Side-chain replacements in a minibinder against TsaE

The target is the tRNA threonylcarbamoyladenosine biosynthesis protein TsaE from Aquificota.

Target sequence: MKIEINSLKELKEFTTKLIECLKGNEIILLYGNLGAGKTTFTKYLVSSINPELEDEVNSPTFTVMNIYETEKFTIYHIDLYRVKEFDITDIVGTGIIVIEWSEYINLEDIDNPVLRIKIDMKGDKRVLNIDFNDSYYMKECLNNYLKGQSP

Starting binder sequence: NFRPGISAEVFPDITVSEALDALARLRRQIDLMEAHIARELARGPGAGVERRLGRYRRFHRFFRDVAIATRAVLLERLANGHSPEDDPRRRR

Co-folded model of the target and the binder:
Amino acid sequence: MKIEINSLKELKEFTTKLIECLKGNEIILLYGNLGAGKTTFTKYLVSSINPELEDEVNSPTFTVMNIYETEKFTIYHIDLYRVKEFDITDIVGTGIIVIEWSEYINLEDIDNPVLRIKIDMKGDKRVLNIDFNDSYYMKECLNNYLKGQSP
Amino acid sequence: NFRPGISAEVFPDITVSEALDALARLRRQIDLMEAHIARELARGPGAGVERRLGRYRRFHRFFRDVAIATRAVLLERLANGHSPEDDPRRRR
Repeated sequence: MKIEINSLKELKEFTTKLIECLKGNEIILLYGNLGAGKTTFTKYLVSSINPELEDEVNSPTFTVMNIYETEKFTIYHIDLYRVKEFDITDIVGTGIIVIEWSEYINLEDIDNPVLRIKIDMKGDKRVLNIDFNDSYYMKECLNNYLKGQSP
Repeated sequence: NFRPGISAEVFPDITVSEALDALARLRRQIDLMEAHIARELARGPGAGVERRLGRYRRFHRFFRDVAIATRAVLLERLANGHSPEDDPRRRR
């Protein structure tokens, strides 16, 4: 699935829809260069549930992990840029896991739903390329939202 | 068993400013875990309490370990007067 994002407002609209499709056990893998919008995506994902947490969402590059307790989900925000041996086994299934710099994660023995989002820059715009892997319900849910927006 | 490897190598190019900011954020996460632990202990026995308490204690230890490593790097930078904010792979 390919989605063009032309503004922060459009990004917020997408994350609001995505939250309504999540069950609470998903792993979201974010890909993209520095400055592509991975942390901003996570900021709006969190604030779509609890707007008051928006300013608390910051890059976990130096903290390695930040935990956001929202009204709907616990959200684990992890950055693997500097820590490549990070074992998520104990947190799988206890909330939504959002991983920046996902190239270093090993999910071999993890059966939870995985959503892969590649963020590409095109000038001032962003393109989200979404791979649902085994997340059939997520693909259906997001397709229904996109059709509801009309052409 | 949540046990990430935390060492000085985790932060090879952190600046003094970045380390101070990270320590402030880690303090907030540690405080949150302590509040969760206190709340679970005040509830007493119940469904899922032991599992949640175990998880909060592991997160508390994790954030403390990251803070200890970050503080050690901060003190080393300050003692040596260096500011290795650049990634070594990007230096020329």

All structures and binding effects here are predicted by computation rather than measured in a laboratory.

Does predicted binding go up, go down or stay flat with leucine in place of the binder's Arg55 and glutamate in place of its Asp87? It stays flat. In helix 2, Arg55 rests against target Thr94, whereas leucine lies against target Asp90. Binder position 87, in a loop, has no lasting target contact in either form. The starting design remains the baseline.

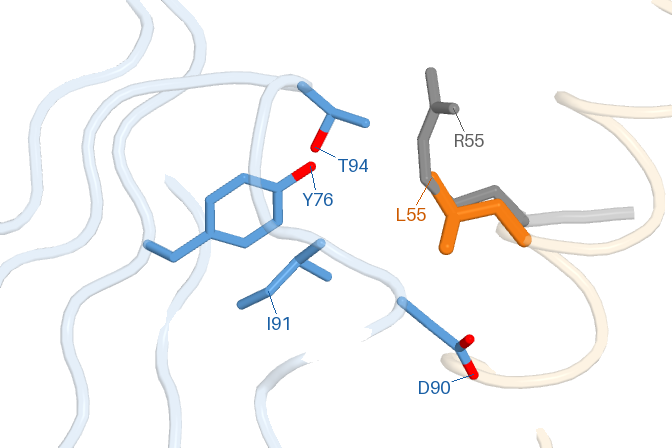
Leucine (orange) in place of binder Arg55 (gray), with target Tyr76, Asp90, Ile91 and Thr94 in blue. The close-ups each come from a single predicted structure, whose polar contacts are dashed; some don't hold up in repeat predictions, and the text doesn't count them.

Does asparagine in place of binder Val10 make the modelled association less stable? No, it becomes more stable. The loop valine only grazes target Arg82 and Val83, while asparagine hydrogen-bonds to the Arg82 backbone and sits against Val83. Binder Phe11 also gains contact with target Val64, suggesting that a small polar residue helps seat this loop. This mutant becomes the baseline.

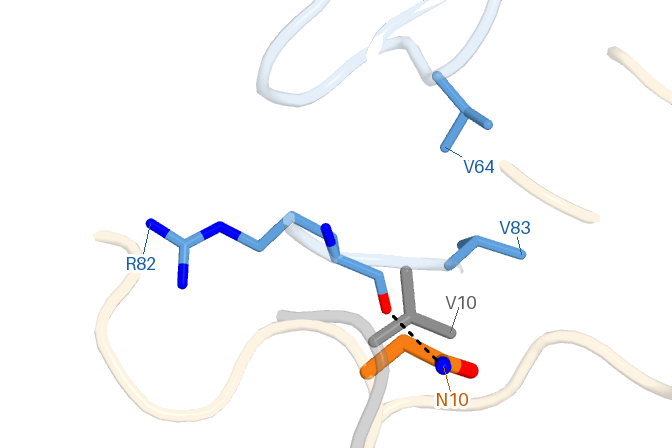
Asparagine in place of binder Val10, with target Val64, Arg82 and Val83.

Would serine in place of binder His36 make for a weaker binder? Not weaker; it is predicted to be stronger. Histidine in helix 1 touches target Glu69. Serine makes no steady contact, but binder Leu32 now meets Glu69, so the benefit may be indirect. The replacement is carried forward.

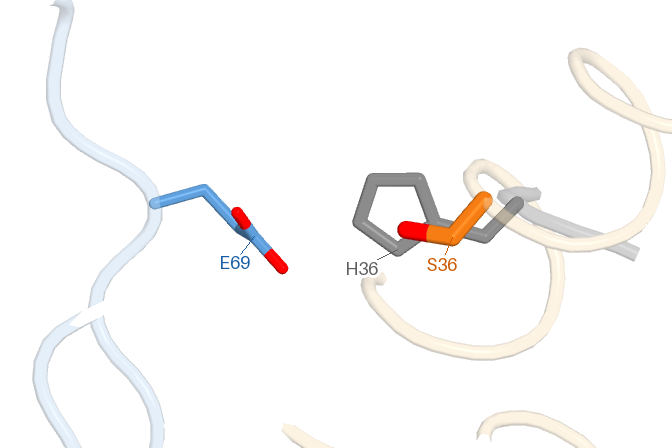
Serine in place of binder His36, with target Glu69.

Is the mutant with tyrosine in place of binder Arg25 a stronger or weaker binder than the baseline? Far weaker, by prediction. Arginine in helix 1 hydrogen-bonds to target Asn58. Tyrosine instead lies against target Thr63 and Asn66 and bonds to the backbone of target Ile67, while binder Gln29 loses its own bond to that backbone. The ring appears to displace a useful neighbour, and Arg25 stays.

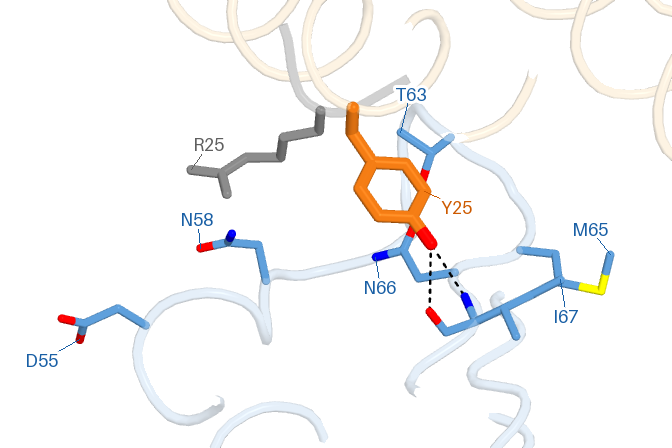
Tyrosine in place of binder Arg25, with target Asn58, Thr63, Asn66 and Ile67.

How would you characterise the effect of aspartate in place of binder Asn10? Neutral: predicted binding is essentially unaltered. Aspartate keeps the contact with target Val83 but loses the hydrogen bond to target Arg82, while binder Phe2 gains a backbone bond to target Asp87. The Arg82 bond therefore seems dispensable, or its loss is offset. The baseline keeps asparagine.

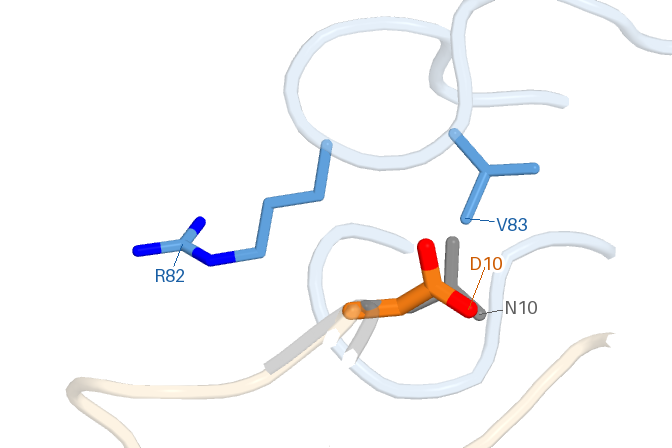
Aspartate in place of binder Asn10, with target Arg82 and Val83.

Up, down or flat: where does computed binding go with glutamine in place of binder Asn1? It is flat. The backbone of this terminal residue gives up a hydrogen bond to target Asp90, and glutamine merely brushes target Asp87. A bond at a chain end may be worth little. The baseline is unchanged.

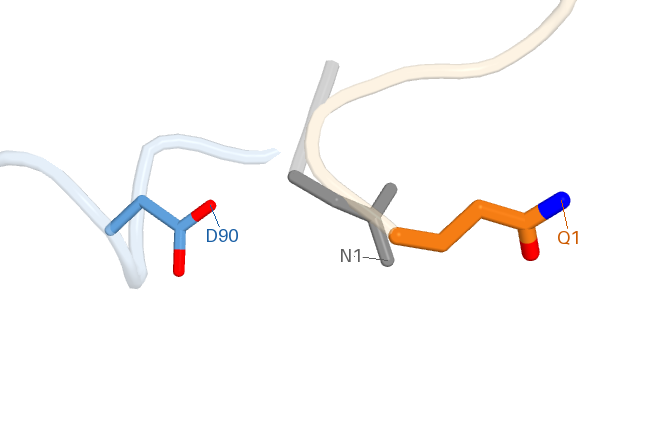
Glutamine in place of binder Asn1, with target Asp90.

Does isoleucine in place of binder Ala22 destabilise the association? Yes, the modelled complex is far less stable. Both residues touch target Phe62 from helix 1, but with isoleucine, binder Glu18 loses that ring and binder Phe11 loses target Val64. The branched side chain probably crowds a snug site, and alanine is retained.

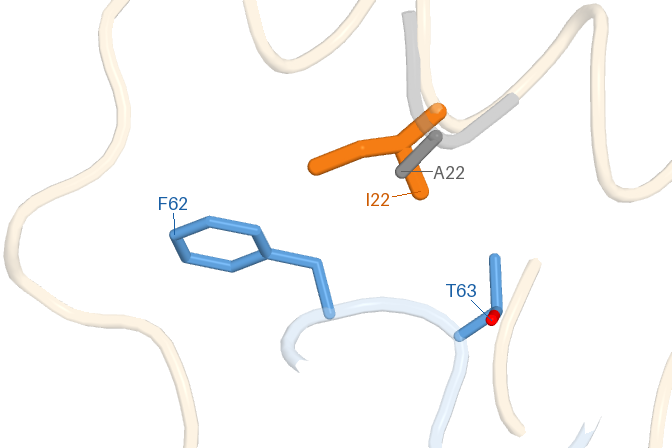
Isoleucine in place of binder Ala22, with target Phe62 and Thr63.

Can you tell whether methionine in place of binder Phe59, together with valine in place of binder Phe63, weakens binding? Yes, predicted binding is far weaker. Both helix 2 rings cover target Met65 and Ile67, and Phe59 also reaches target Tyr76 and Ile91. Methionine keeps only Met65 and Ile91, and valine scarcely reaches Met65. Lost hydrophobic coverage is a likely cause, though neither replacement can be blamed alone. Neither is kept.

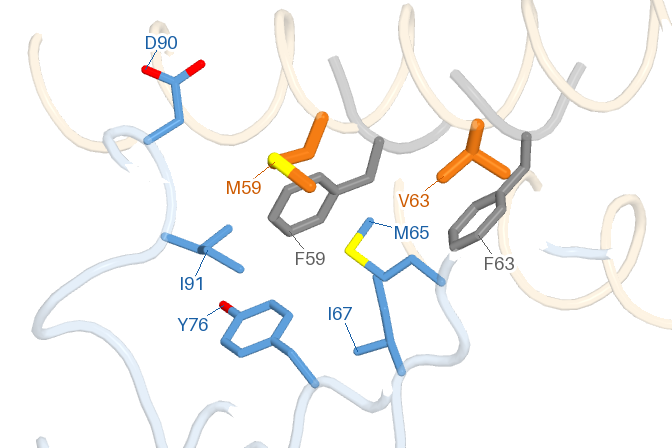
Methionine and valine in place of binder Phe59 and Phe63, with target Met65, Ile67, Tyr76 and Ile91.

With histidine in place of Gln29, is the binder stronger or weaker than the baseline? Weaker, in the prediction. From helix 1, glutamine lies along target Asn66 and Ile67 and hydrogen-bonds to the Ile67 backbone. Histidine bonds to Asn66 instead, and binder Met33 also loses touch with Ile67. The flexible amide seems better suited to this strand's backbone, and it stays.

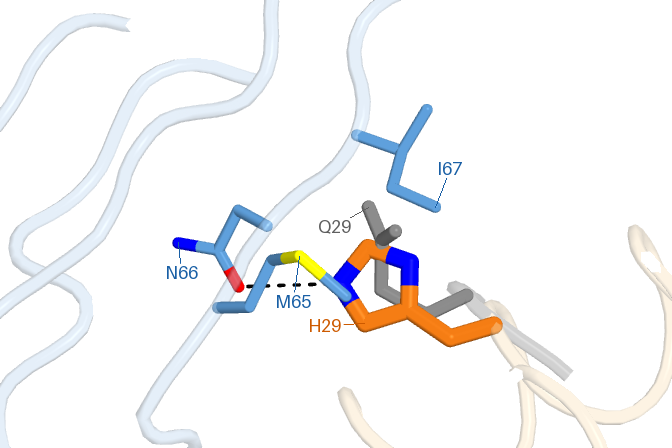
Histidine in place of binder Gln29, with target Met65, Asn66 and Ile67.

What is the effect of tyrosine in place of binder Arg28? Neutral: expected binding is about the same. A salt bridge from helix 1 to target Glu56 gives way to simple contact with that residue, so the charge pairing appears unnecessary. The baseline keeps arginine.

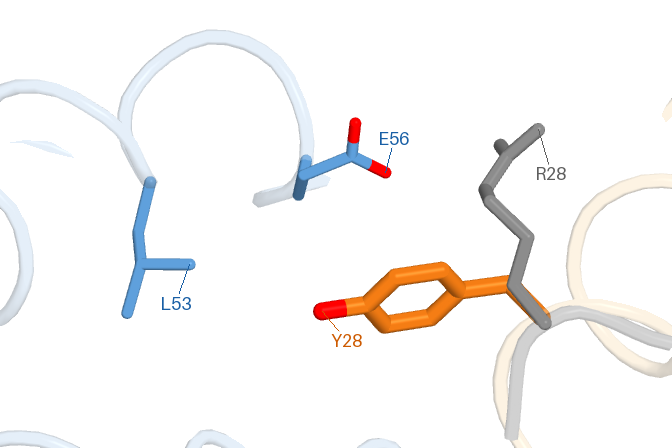
Tyrosine in place of binder Arg28, with target Leu53 and Glu56.

Is predicted binding up, down or flat with asparagine in place of binder Phe11? Sharply down. The loop phenylalanine nestles among target Phe62, Val64 and Arg82, whereas asparagine only skims Phe62. Binder Asn10 also loses its bond to target Arg82. A small polar group presumably cannot fill this largely nonpolar site, and Phe11 remains.

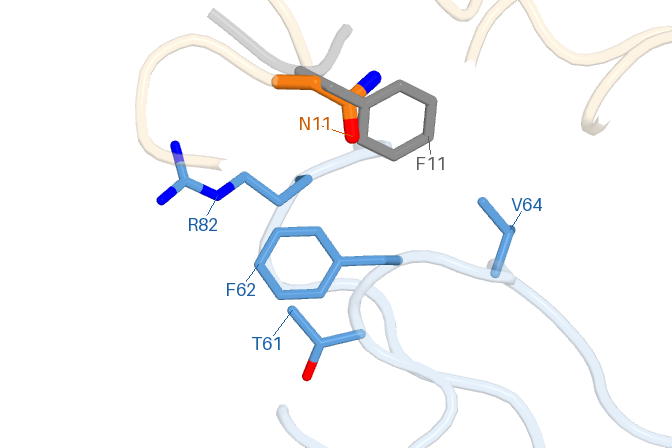
Asparagine in place of binder Phe11, with target Phe62, Val64 and Arg82.

Do alanine in place of binder Arg3 and histidine in place of binder Ser36 make the association less stable? No, it is computed to be more stable. In the opening loop, arginine grazes target Glu85, while alanine lightly touches target Val83, Glu85 and Phe86. Binder Phe2 gains a backbone bond to target Asp87, and the restored His36 hydrogen-bonds to target Glu69, which serine did not engage. Because serine beat histidine earlier, Ala3 may be responsible, but it is never tested alone. Both replacements enter the baseline.

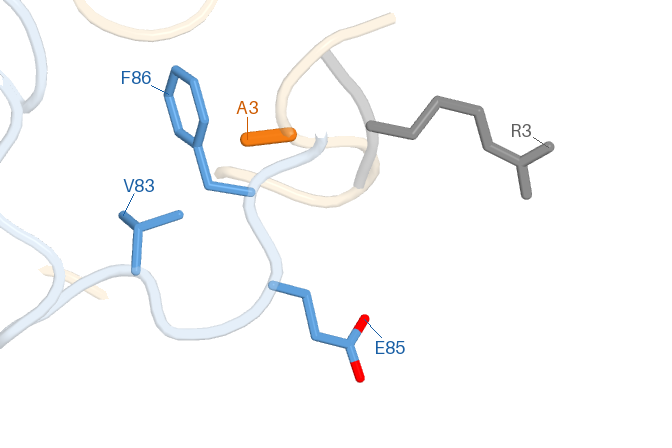
Alanine in place of binder Arg3, with target Val83, Glu85 and Phe86.

Might methionine in place of binder Asp13 give a weaker binder? Yes, a weaker one is predicted. The loop aspartate forms a salt bridge with target Arg82, while uncharged methionine finds no lasting partner. Losing that charge pair is the likely cost, and aspartate stays.

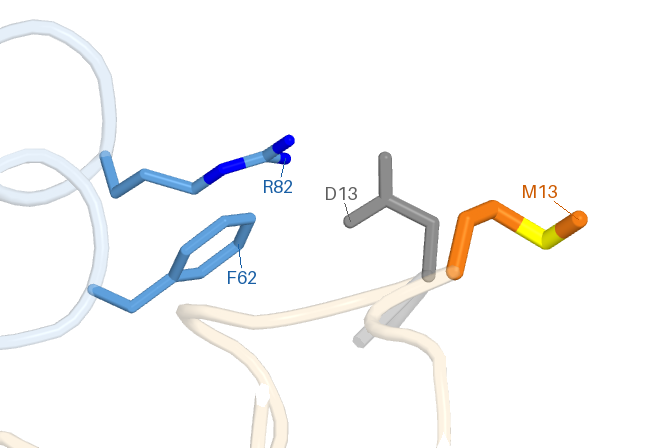
Methionine in place of binder Asp13, with target Phe62 and Arg82.

Is the mutant with serine in place of binder Thr70 stronger or weaker than the baseline? Neither; its predicted binding is about on par. Both side chains only just reach target Phe62 from helix 2, so threonine's extra methyl probably adds little. The replacement is not carried forward.

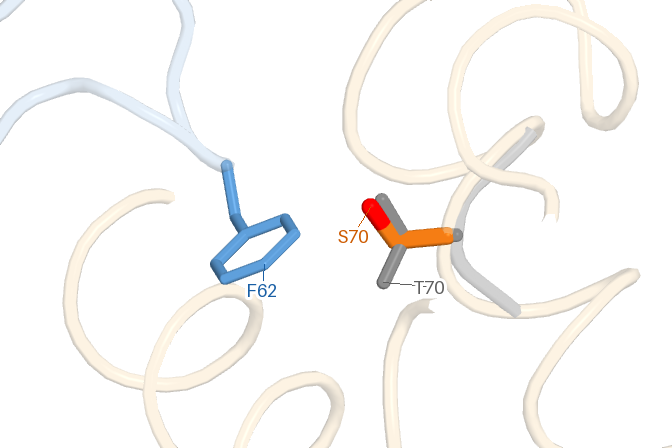
Serine in place of binder Thr70, with target Phe62.

How do tryptophan in place of binder Asp13 and isoleucine in place of binder Gln29 affect binding? Very unfavourably: predicted binding suffers greatly. Tryptophan loses the salt bridge to target Arg82 and has no steady contact. Isoleucine's side chain cannot hydrogen-bond to the target Ile67 backbone and only brushes target Met65 and Asn66. Both losses plausibly contribute, although their shares are unknown. The baseline stands.

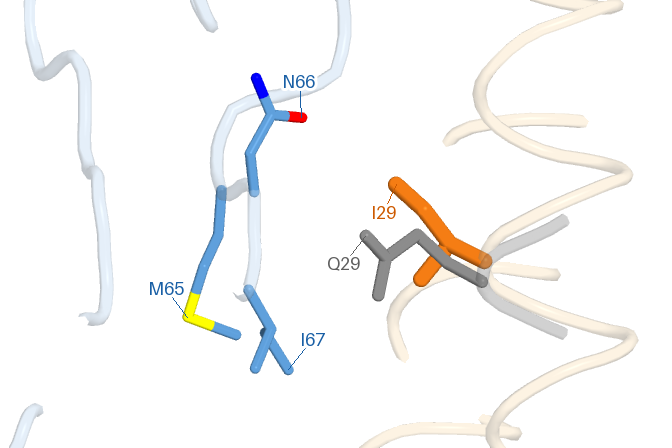
Isoleucine in place of binder Gln29, with target Met65, Asn66 and Ile67.

Does modelled binding go up, go down or stay flat with leucine in place of binder Phe59? It goes up. Of the ring's partners, target Met65, Ile67, Tyr76 and Ile91, leucine keeps only Ile67, so its own contacts do not explain the gain. The binder may settle better overall: its Phe2 meets target Asp90, its Ala3 rests on target Phe86, and its Arg25 regains a hydrogen bond to target Asn58. Leucine is kept.

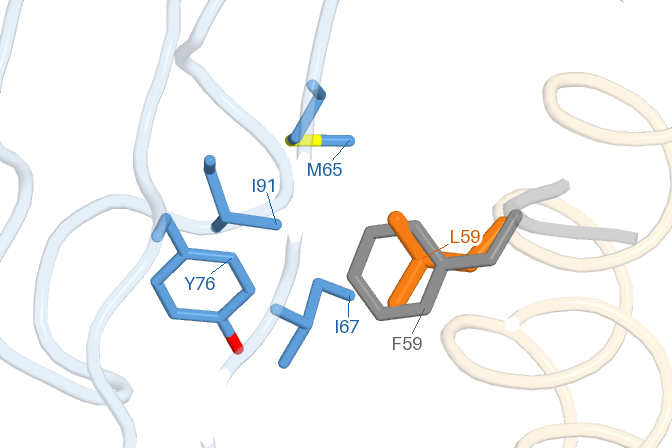
Leucine in place of binder Phe59, with target Met65, Ile67, Tyr76 and Ile91.

This last mutant is the best design overall and is predicted to bind far better than the start. It carries alanine in place of Arg3, asparagine in place of Val10 and leucine in place of Phe59, with its original His36 restored.

Final binder sequence: NFAPGISAENFPDITVSEALDALARLRRQIDLMEAHIARELARGPGAGVERRLGRYRRLHRFFRDVAIATRAVLLERLANGHSPEDDPRRRR

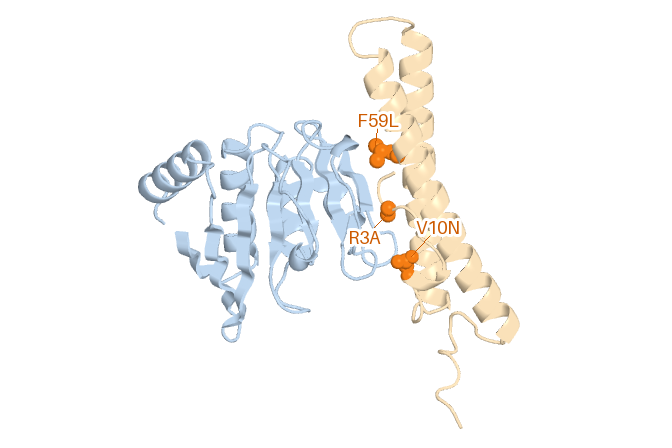
The final complex, with the target pale blue, the binder pale orange and side chains that differ from the start as orange spheres.

The predictions favour a binder that covers the target's nonpolar surface around Phe62, Val64, Met65 and Ile67. On the binder, that means an aromatic ring at position 11, a small residue at 22, and leucine at 59 alongside phenylalanine at 63, although that last ring is never tested separately. They also favour particular polar partners: binder Asp13 for target Arg82, binder Arg25 for target Asn58, and binder Gln29 for the backbone of target Ile67. Binder position 10 does well with asparagine or aspartate, and alanine at 3 does well alongside histidine at 36.

The replacements tried at binder positions 1, 28, 55, 70 and 87 make little predicted difference. The predictions argue against branched bulk at 22, tyrosine at 25, a small polar residue at 11, giving up the acid at 13 or the amide at 29, and pairing methionine at 59 with valine at 63.